# Side-chain swaps in a nanobody against MsrB

The target was bacterial peptide methionine sulfoxide reductase MsrB.

Target sequence: MKGKDKIIRTEQEWKNILTPEQYTILREKGTERPFTGKYDLFFEPGTYVCAGCGHELFISDSKFNSGCGWPAFDAPVEKSAIEYKKDKGFGMMRVEILCSNCGGHLGHVFNDGPTETGERYCVNSASLNFKEEETKE

Starting nanobody, numbered sequentially along the chain: QVKLEESGGGLVQAGGSLRLSCAASGRTFLISIMGWFRQTPGKERELVAAIEIFGGSTHYADSVKGRFTISRDNAKSTVYLQMNSLKPEDTAVYYCAAEDGYDNDKYWGPGTQVTVSS

Structure prediction before any mutation:
């Protein structure tokens, strides 16, 4: 039942590792203010990893400018990197997205994406860290 | 916890307009959806309009589509309901509501009366 390979931490341990903003987003499922996140209008080549555990989630090739105020991706690096939870509120169906490795809240996915995937993964910048693509020597 | 407070209700003649406001305070970063419900005596509350804070998607009851507009000011943790072309059947107590993304708790304001006279 318990898996040492999964990231299992107490909430106090998470508070020691994460900034207050990261904790609020990843662990308390908060939402950063629109148009304030550092990755909203950021399009450098590289990989986006979970800020809580470092699990690879998205690559820059999937990132697009949605105009919604949050970073947007049309696909994850692979579907298994993301955990999907259906959520219904006030007559609307939504799908929450979480890091499959640590359970950190990332945001939501919508079916209104502009590319061939038809999907828009709308993600809090505070849930992500960016790893720049390594330059050839 | 989250607290909600409505304002902007009142008496208006048919065909007129009102704008409701709902300010949220407390742990507002947990709110994922806000919306408006209305209730007349002897009936259950019915959803009027809702807005998803993160994605910006909106939802309206069929009876108000084209006449009511929900909008948000996330910096102020406030949503608005612009009610145009009001009809006597829009008369009700309007309640602001919010849903917490953490455990799906719902929070309600105390309500504001809207009365539309012929």
């Amino acid at each position: 039942m318990k898996g040492k390979d999964k990231i299992i931490r107490t909430e106090q341990e998470w508070k020691n590792i994460l900034t207050p903003e990261q904790y609020t987003i990843l662990r308390e499922k908060g939402t950063e203010r629109p148009f304030t996140g550092k990755y909203d209008l950021f399009f450098e080549p590289g990989t986006y990893v979970c800020a809580g555990c470092g699990h690879e989630l998205f690559i820059s090739d999937s990132k697009f400018n949605s105009g919604c105020g949050w970073p947007a991706f049309d696909a994850p690096v692979e579907k298994s990197a993301i955990e999907y939870k259906k959520d219904k509120g006030f007559g609307m169906m939504r799908v929450e997205i979480l890091c499959s490795n640590c359970g950190g809240h990332l945001g939501h996915v919508f079916n209104d994406g502009p590319t061939e995937t038809g999907e828009r993964y709308c993600v809090n910048s505070a849930s992500l860290n960016f790893k720049e693509e390594e330059t050839k020597e | 916890q989250v607290k909600l407070e409505e304002s902007g209700g009142g008496l208006v003649q048919a065909g007129g307009s009102l704008r409701l406001s709902c300010a949220a305070s407390g742990r507002t970063f947990l709110i994922s959806i806000m919306g408006w419900f209305r209730q007349t005596p002897g009936k259950e509350r019915e959803l009027v309009a809702a807005i998803e804070i993160f994605g910006g998607s909106t939802h309206y009851a069929d009876s108000v589509k084209g006449r009511f507009t929900i909008s948000r000011d996330n910096a102020k943790s406030t949503v608005y309901l612009q009610m145009n072309s009001l009809k006597p059947e829009d008369t009700a107590v309007y309640y602001c509501a919010a849903e917490d993304g953490y455990d799906n708790d719902k929070y309600w304001g105390p309500g504001t009366q809207v009365t539309v006279s012929s």

All structures and binding changes here were predicted by computation, not observed.

## Leucine in place of Phe29, tyrosine in place of Phe54

The binder's Phe29, in CDR1, touched target Thr24 and shared a backbone hydrogen bond with Thr31. Its Phe54, in CDR2, lay against target Thr31, Trp70, Gly107, Cys122, Val123 and Asn124. Following these swaps, the nanobody was predicted to bind about as strongly as before, so the start remained the working design. Leucine preserved both interactions, while tyrosine traded Gly107, Val123 and Asn124 for His108.

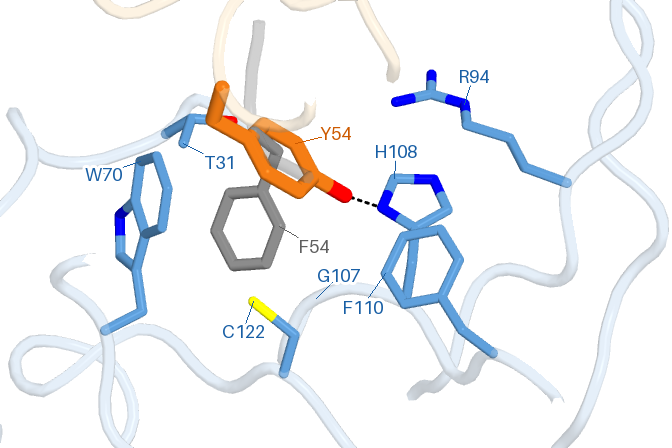
Tyrosine in place of Phe54 near target Trp70 and Cys122, with the old side chain gray, the new orange and the target's residues blue. Throughout, dashed lines are the polar contacts of just the one model drawn; some don't hold up in repeat predictions, and the text doesn't count them.

## Threonine in place of Ser32, arginine in place of Tyr102

Ser32 hydrogen-bonded to target Arg94, and Tyr102, in CDR3, rested on target Glu28. With these swaps, computed affinity stayed roughly where it was, and neither was kept. Threonine lost the hydrogen bond, and arginine maintained the Glu28 contact.

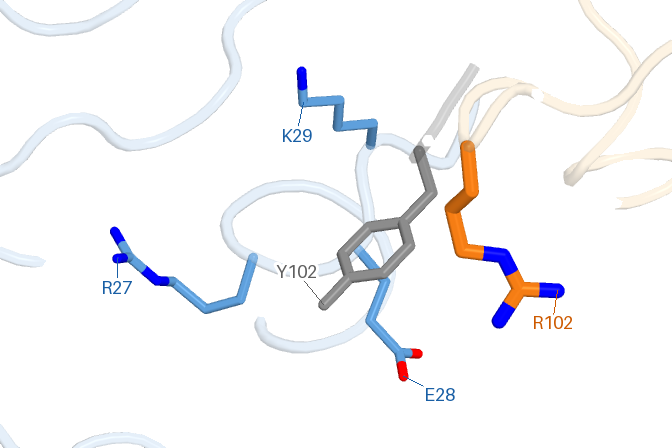
Arginine in place of Tyr102, beside target Glu28.

## Tyrosine in place of Phe29, aspartate in place of Ser57

Phe29 met target Thr24 and Thr31, while Ser57 only brushed target Met92. The swaps were about neutral for predicted affinity and were dropped. Tyrosine added a hydrogen bond to target Glu28, but aspartate sat near target Asp112, where repulsion may have offset any gain.

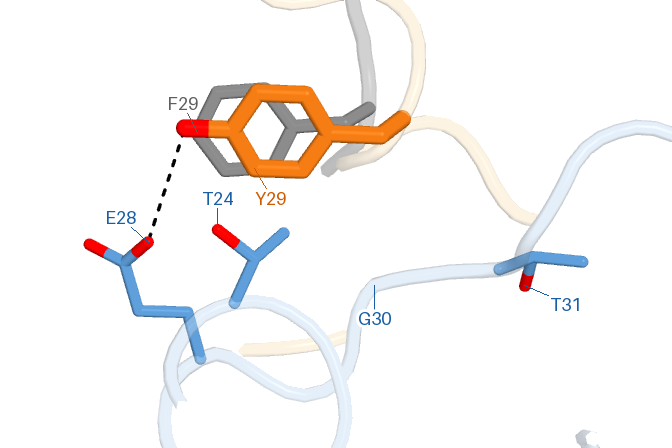
Tyrosine in place of Phe29, with target Thr24, Glu28 and Thr31.

## Methionine in place of Phe54

Phe54 occupied the target patch around Trp70 and Cys122. By the model's reckoning, this variant was a stronger binder, and it became the working design. Methionine kept target Trp70, Gly107, Cys122 and Val123, and the binder's Gly55 gained a backbone hydrogen bond to target Arg120. A flexible, unbranched side chain probably let the loop settle better than a rigid ring had.

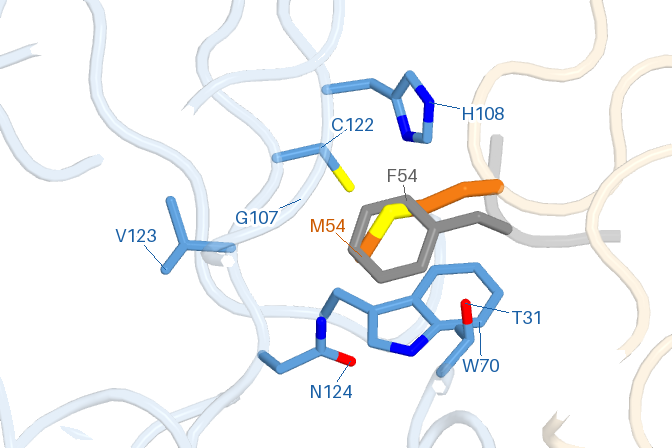
Methionine in place of Phe54, among target Trp70, Gly107, Cys122 and Val123.

## Serine in place of Tyr102, glycine in place of Asn104

Tyr102 leaned on target Glu28, and Asn104 grazed target Asp87. Following these swaps, modelled binding was about as strong as before, and the working design stood. Serine still reached Glu28 and glycine made no lasting contact, suggesting that neither original side chain was essential.

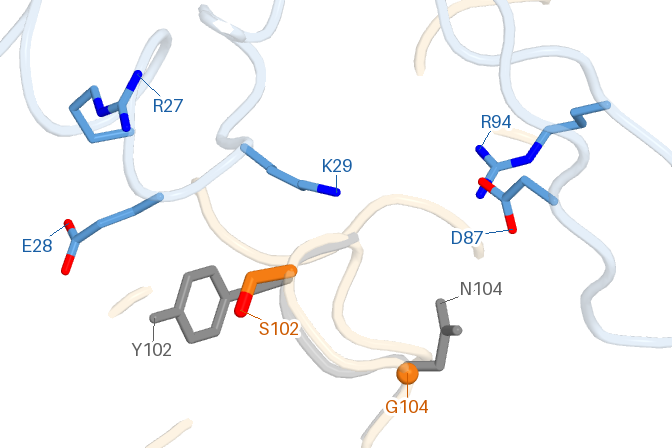
Serine in place of Tyr102 and glycine in place of Asn104, with target Glu28 and Asp87.

## Phenylalanine in place of Glu52, tryptophan in place of Ala97

Glu52 formed a salt bridge with target Arg94 and touched Phe110, while Ala97 lay against target Phe90. With these swaps, predicted affinity fell sharply, and both were discarded. The model could not place the nanobody reliably. Losing the charge pair or crowding Phe90 could each have been responsible.

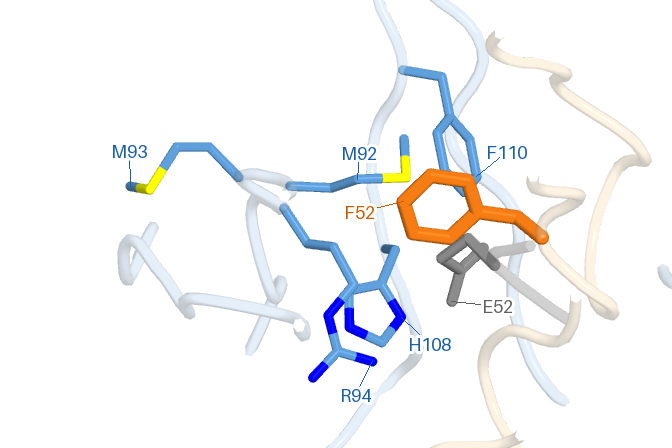
Phenylalanine in place of Glu52, with target Arg94 and Phe110.

## Tryptophan in place of Phe29, isoleucine in place of Ala97

Phe29 contacted target Thr24 and Thr31, and Ala97 contacted target Phe90. The swaps reduced computed affinity and were not kept. Both new residues retained the same partners, so the contacts did not explain the loss.

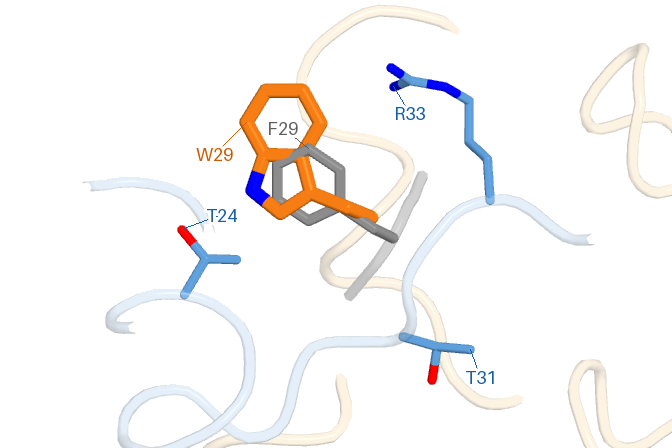
Tryptophan in place of Phe29, near target Thr24 and Thr31.

## Valine in place of Met34, tryptophan in place of Ala98

Both binder residues only skimmed target Phe90. By the model's reckoning, this variant was about as good as the working design, which stayed. The replacements were equally marginal, probably pointing away from the target.

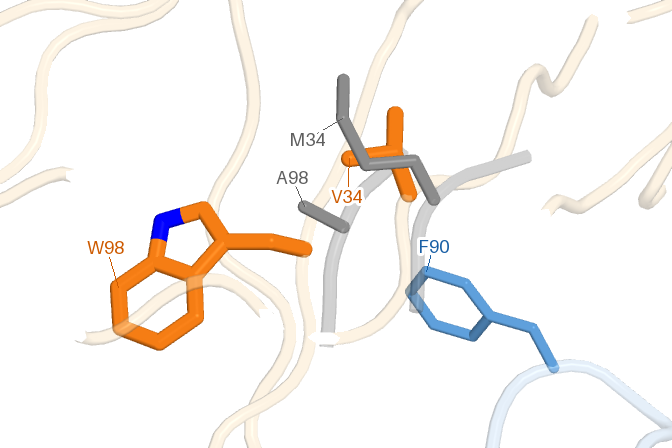
Valine in place of Met34 and tryptophan in place of Ala98, with target Phe90.

## Tyrosine in place of Arg27, aspartate in place of Gly55

The binder's Arg27 made a salt bridge with target Glu28, and Gly55's backbone bonded to target Arg120. Following these swaps, the nanobody was predicted to bind far more weakly, and both were dropped. No dependable binding arrangement emerged. Aspartate may have been repelled by target Asp112, though neither swap was tested alone.

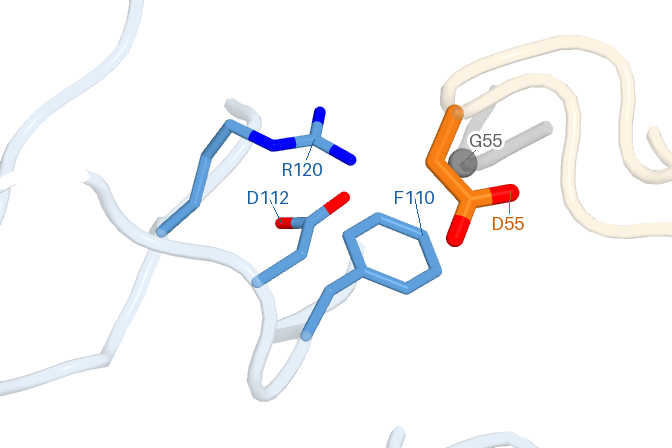
Aspartate in place of Gly55, with target Asp112 and Arg120.

## Phenylalanine in place of Leu30, serine in place of Gly35

Leu30 had no consistent target partner, and Gly35 lay at the edge of target Phe90. With these swaps, modelled affinity fell steeply, and the working design stood. The complex became uncertain. Such sparse original contacts explained little, although Gly35 might have left necessary room for Phe90.

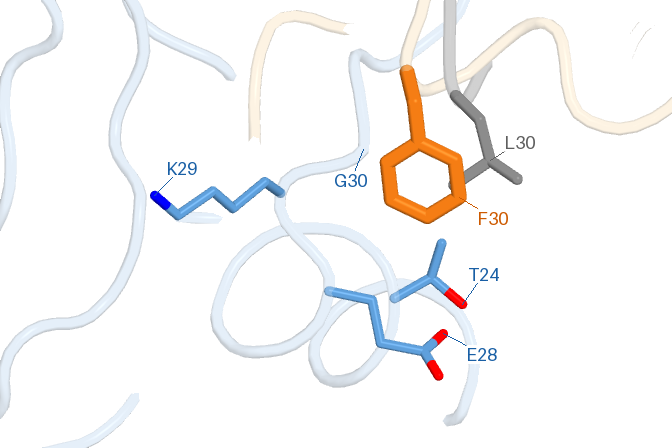
Phenylalanine in place of Leu30, with target Thr24 and Glu28.

## Isoleucine in place of Met54, glutamine in place of Gly101

Met54 touched target Trp70, Gly107, Cys122 and Val123, while Gly101 brushed target Lys29. The swaps lowered predicted affinity and were discarded. Glutamine hydrogen-bonded to target Thr31 and the Lys29 backbone, but isoleucine exchanged Gly107 and Val123 for Thr31. Its shorter, branched shape may have fitted less well.

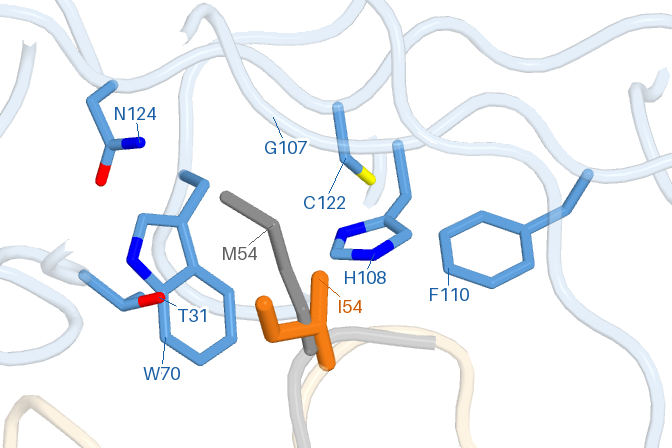
Isoleucine in place of Met54, near target Thr31, Trp70 and Cys122.

## Valine in place of Met54, threonine in place of Tyr102

Met54 reached from target Trp70 to Val123, and Tyr102 met target Glu28. By the model's reckoning, this variant was weaker than the working design, which stayed. Threonine kept Glu28, while valine lost the same partners as isoleucine. Since position 102 had tolerated other residues, valine was the likelier cause.

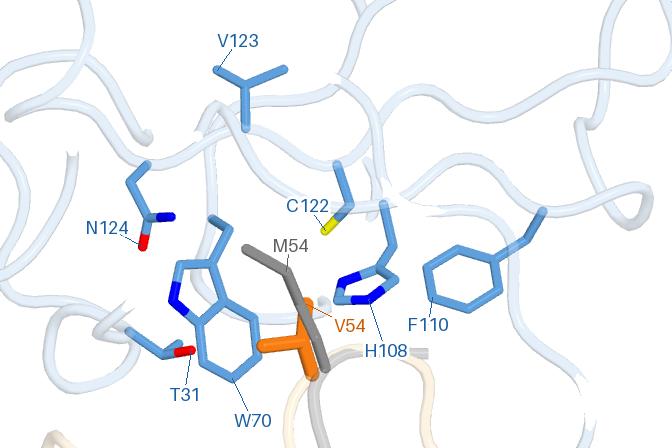
Valine in place of Met54, near target Thr31, Trp70 and Cys122.

## Glutamate in place of Arg27, arginine in place of Tyr102

Both binder residues engaged target Glu28, Arg27 through a salt bridge. Following these swaps, predicted binding was about as strong as before, and neither was kept. Glutamate made no stable contact, and the binder's Ser32 lost its bond to target Arg94. Arg102 took over the Glu28 salt bridge, perhaps compensating.

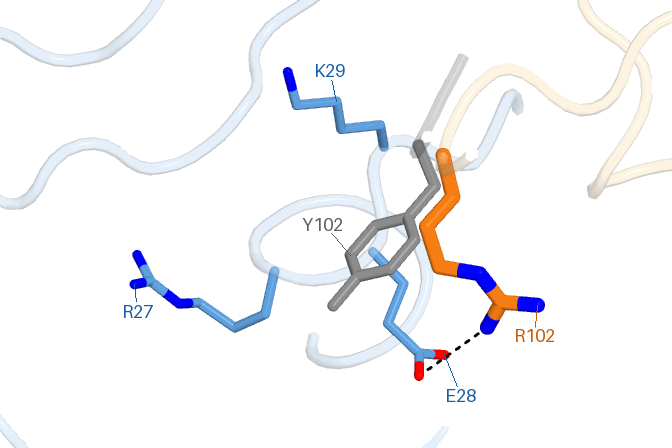
Arginine in place of Tyr102, with target Glu28 and Lys29.

## Glutamine in place of Gly55, lysine in place of Glu99

Gly55 bonded through its backbone to target Arg120. Glu99 rested on target Phe90 and, in the starting design, had lain near the like-charged Asp87. With these swaps, computed affinity rose greatly, giving a new working design.

Glutamine lay against target Phe110 and hydrogen-bonded to Asp112. Lysine formed a salt bridge with target Asp87 and contacted Gly89 and Phe90, though it also neighbored the positive Arg94. The binder's Tyr102 gained a hydrogen bond to the backbone of target Arg27. Complementing the two target aspartates plausibly helped, but the swaps' shares could not be separated.

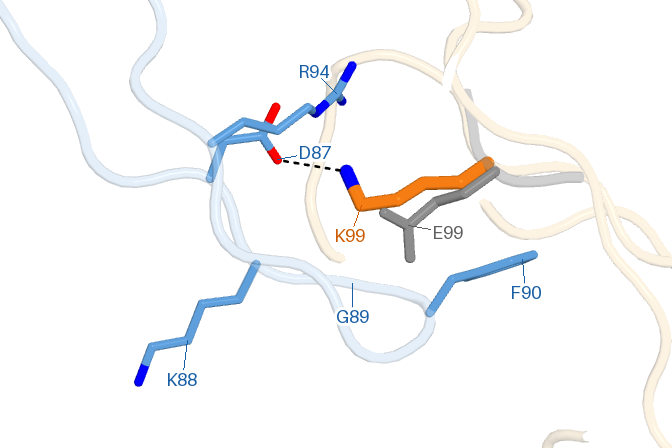
Lysine in place of Glu99, with target Asp87, Phe90 and Arg94.

## Leucine in place of both Lys99 and Gly101

Lys99 paired with target Asp87, and Gly101 grazed target Lys29. The swaps reduced modelled affinity and were dropped. Leu99 kept target Gly89 and Phe90, and Leu101 touched Lys29 and Asp87, but the salt bridge and Tyr102's hydrogen bond disappeared. Nonpolar contact apparently could not replace those polar interactions.

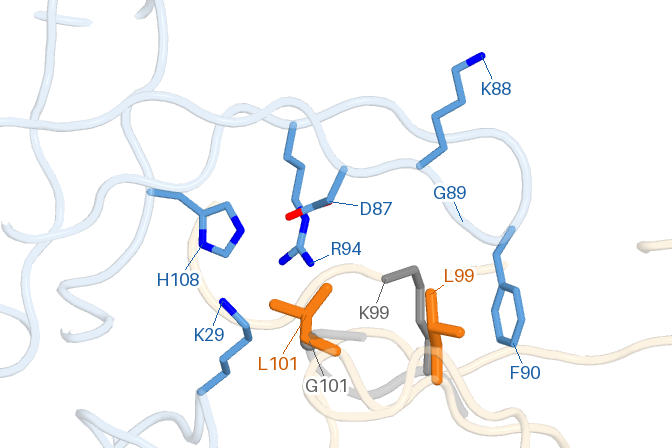
Leucine in place of Lys99 and Gly101, with target Lys29, Asp87 and Phe90.

## Tyrosine in place of Phe29, leucine in place of Gly35

Phe29 now touched target Glu32 as well as Thr24 and Thr31, and Gly35 bordered target Phe90. By the model's reckoning, this variant was far weaker than the working design, which stayed. Tyrosine lost Glu32. Leucine pressed on Phe90, which parted from the binder's Ala50 and Ala97. Because Tyr29 had been tolerated earlier, leucine probably did the damage by displacing the ring.

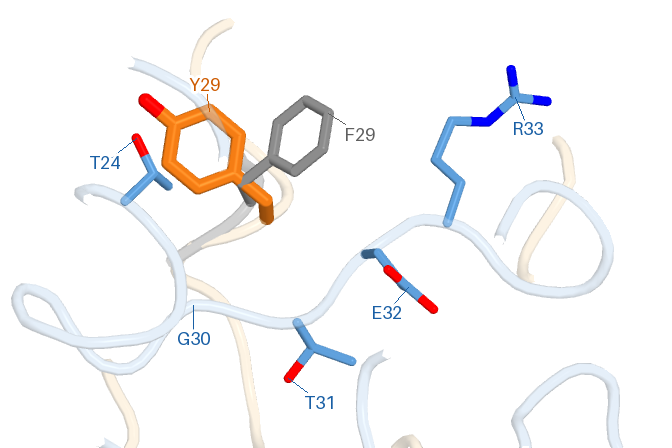
Tyrosine in place of Phe29, with target Thr24, Thr31 and Glu32.

## Phenylalanine in place of Gln55, tryptophan in place of Ala97

Gln55 engaged target Phe110 and Asp112, and Ala97 touched target Phe90. Following these swaps, the nanobody was predicted to bind much more weakly, and both were discarded. As with the earlier Trp97 design, the model found no trustworthy complex. That suggested crowding at Phe90, though phenylalanine also lacked glutamine's hydrogen-bonding group.

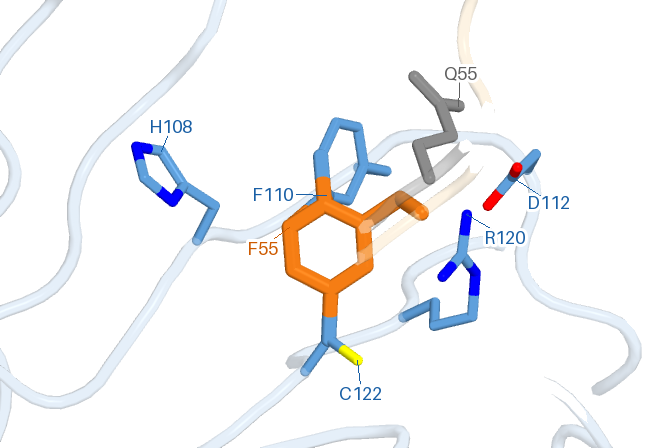
Phenylalanine in place of Gln55, with target Phe110 and Asp112.

## Serine in place of Phe29, isoleucine in place of Ala98

Phe29 lay against target Thr24 and Glu32 and bonded to the Thr31 backbone, while Ala98 skimmed target Phe90. With these swaps, predicted affinity rose, and both entered the working design. Serine kept only the backbone bond, and isoleucine remained peripheral, so the contacts did not account for the gain.

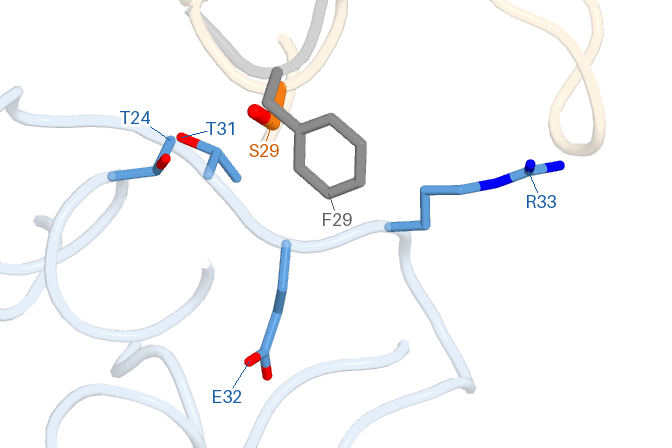
Serine in place of Phe29, with target Thr24, Thr31 and Glu32.

## The resulting nanobody

The best design overall carried Ser29, Met54, Gln55, Ile98 and Lys99. It was predicted to bind far more strongly than the start, with a confidently modelled interface.

Final sequence: QVKLEESGGGLVQAGGSLRLSCAASGRTSLISIMGWFRQTPGKERELVAAIEIMQGSTHYADSVKGRFTISRDNAKSTVYLQMNSLKPEDTAVYYCAIKDGYDNDKYWGPGTQVTVSS

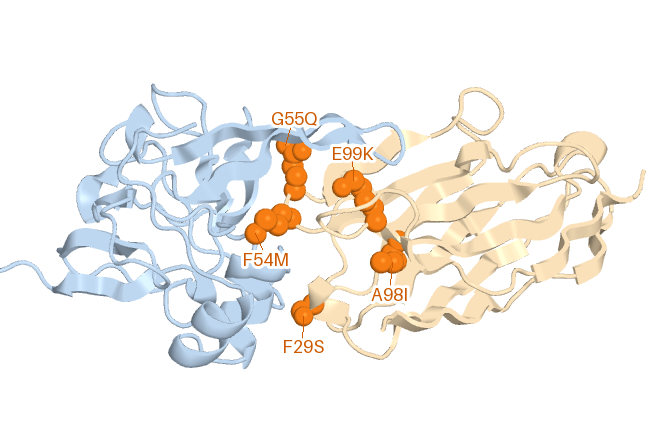
The final complex, with the target pale blue, the binder pale orange and the changed side chains as orange spheres.

## What this target wanted from a binder

The predictions favored room for target Phe90, cradled by the binder's Ile33, Phe37, Leu47, Ala50 and Ala97. Every design that enlarged binder position 35 or 97 fared worse, although each carried another swap. Against target Trp70 and Cys122, they favored flexible methionine at binder position 54 over aromatic rings or short, branched side chains.

They also favored polar complementarity, with binder Lys99 facing target Asp87, Gln55 facing Asp112, Glu52 facing Arg94, and an arginine within reach of Glu28. Binder position 29 kept its backbone bond to target Thr31 without needing a ring, and position 102 accepted varied side chains. The changes to avoid were crowding Phe90, placing acids beside the target's aspartates, and trading salt bridges for nonpolar bulk.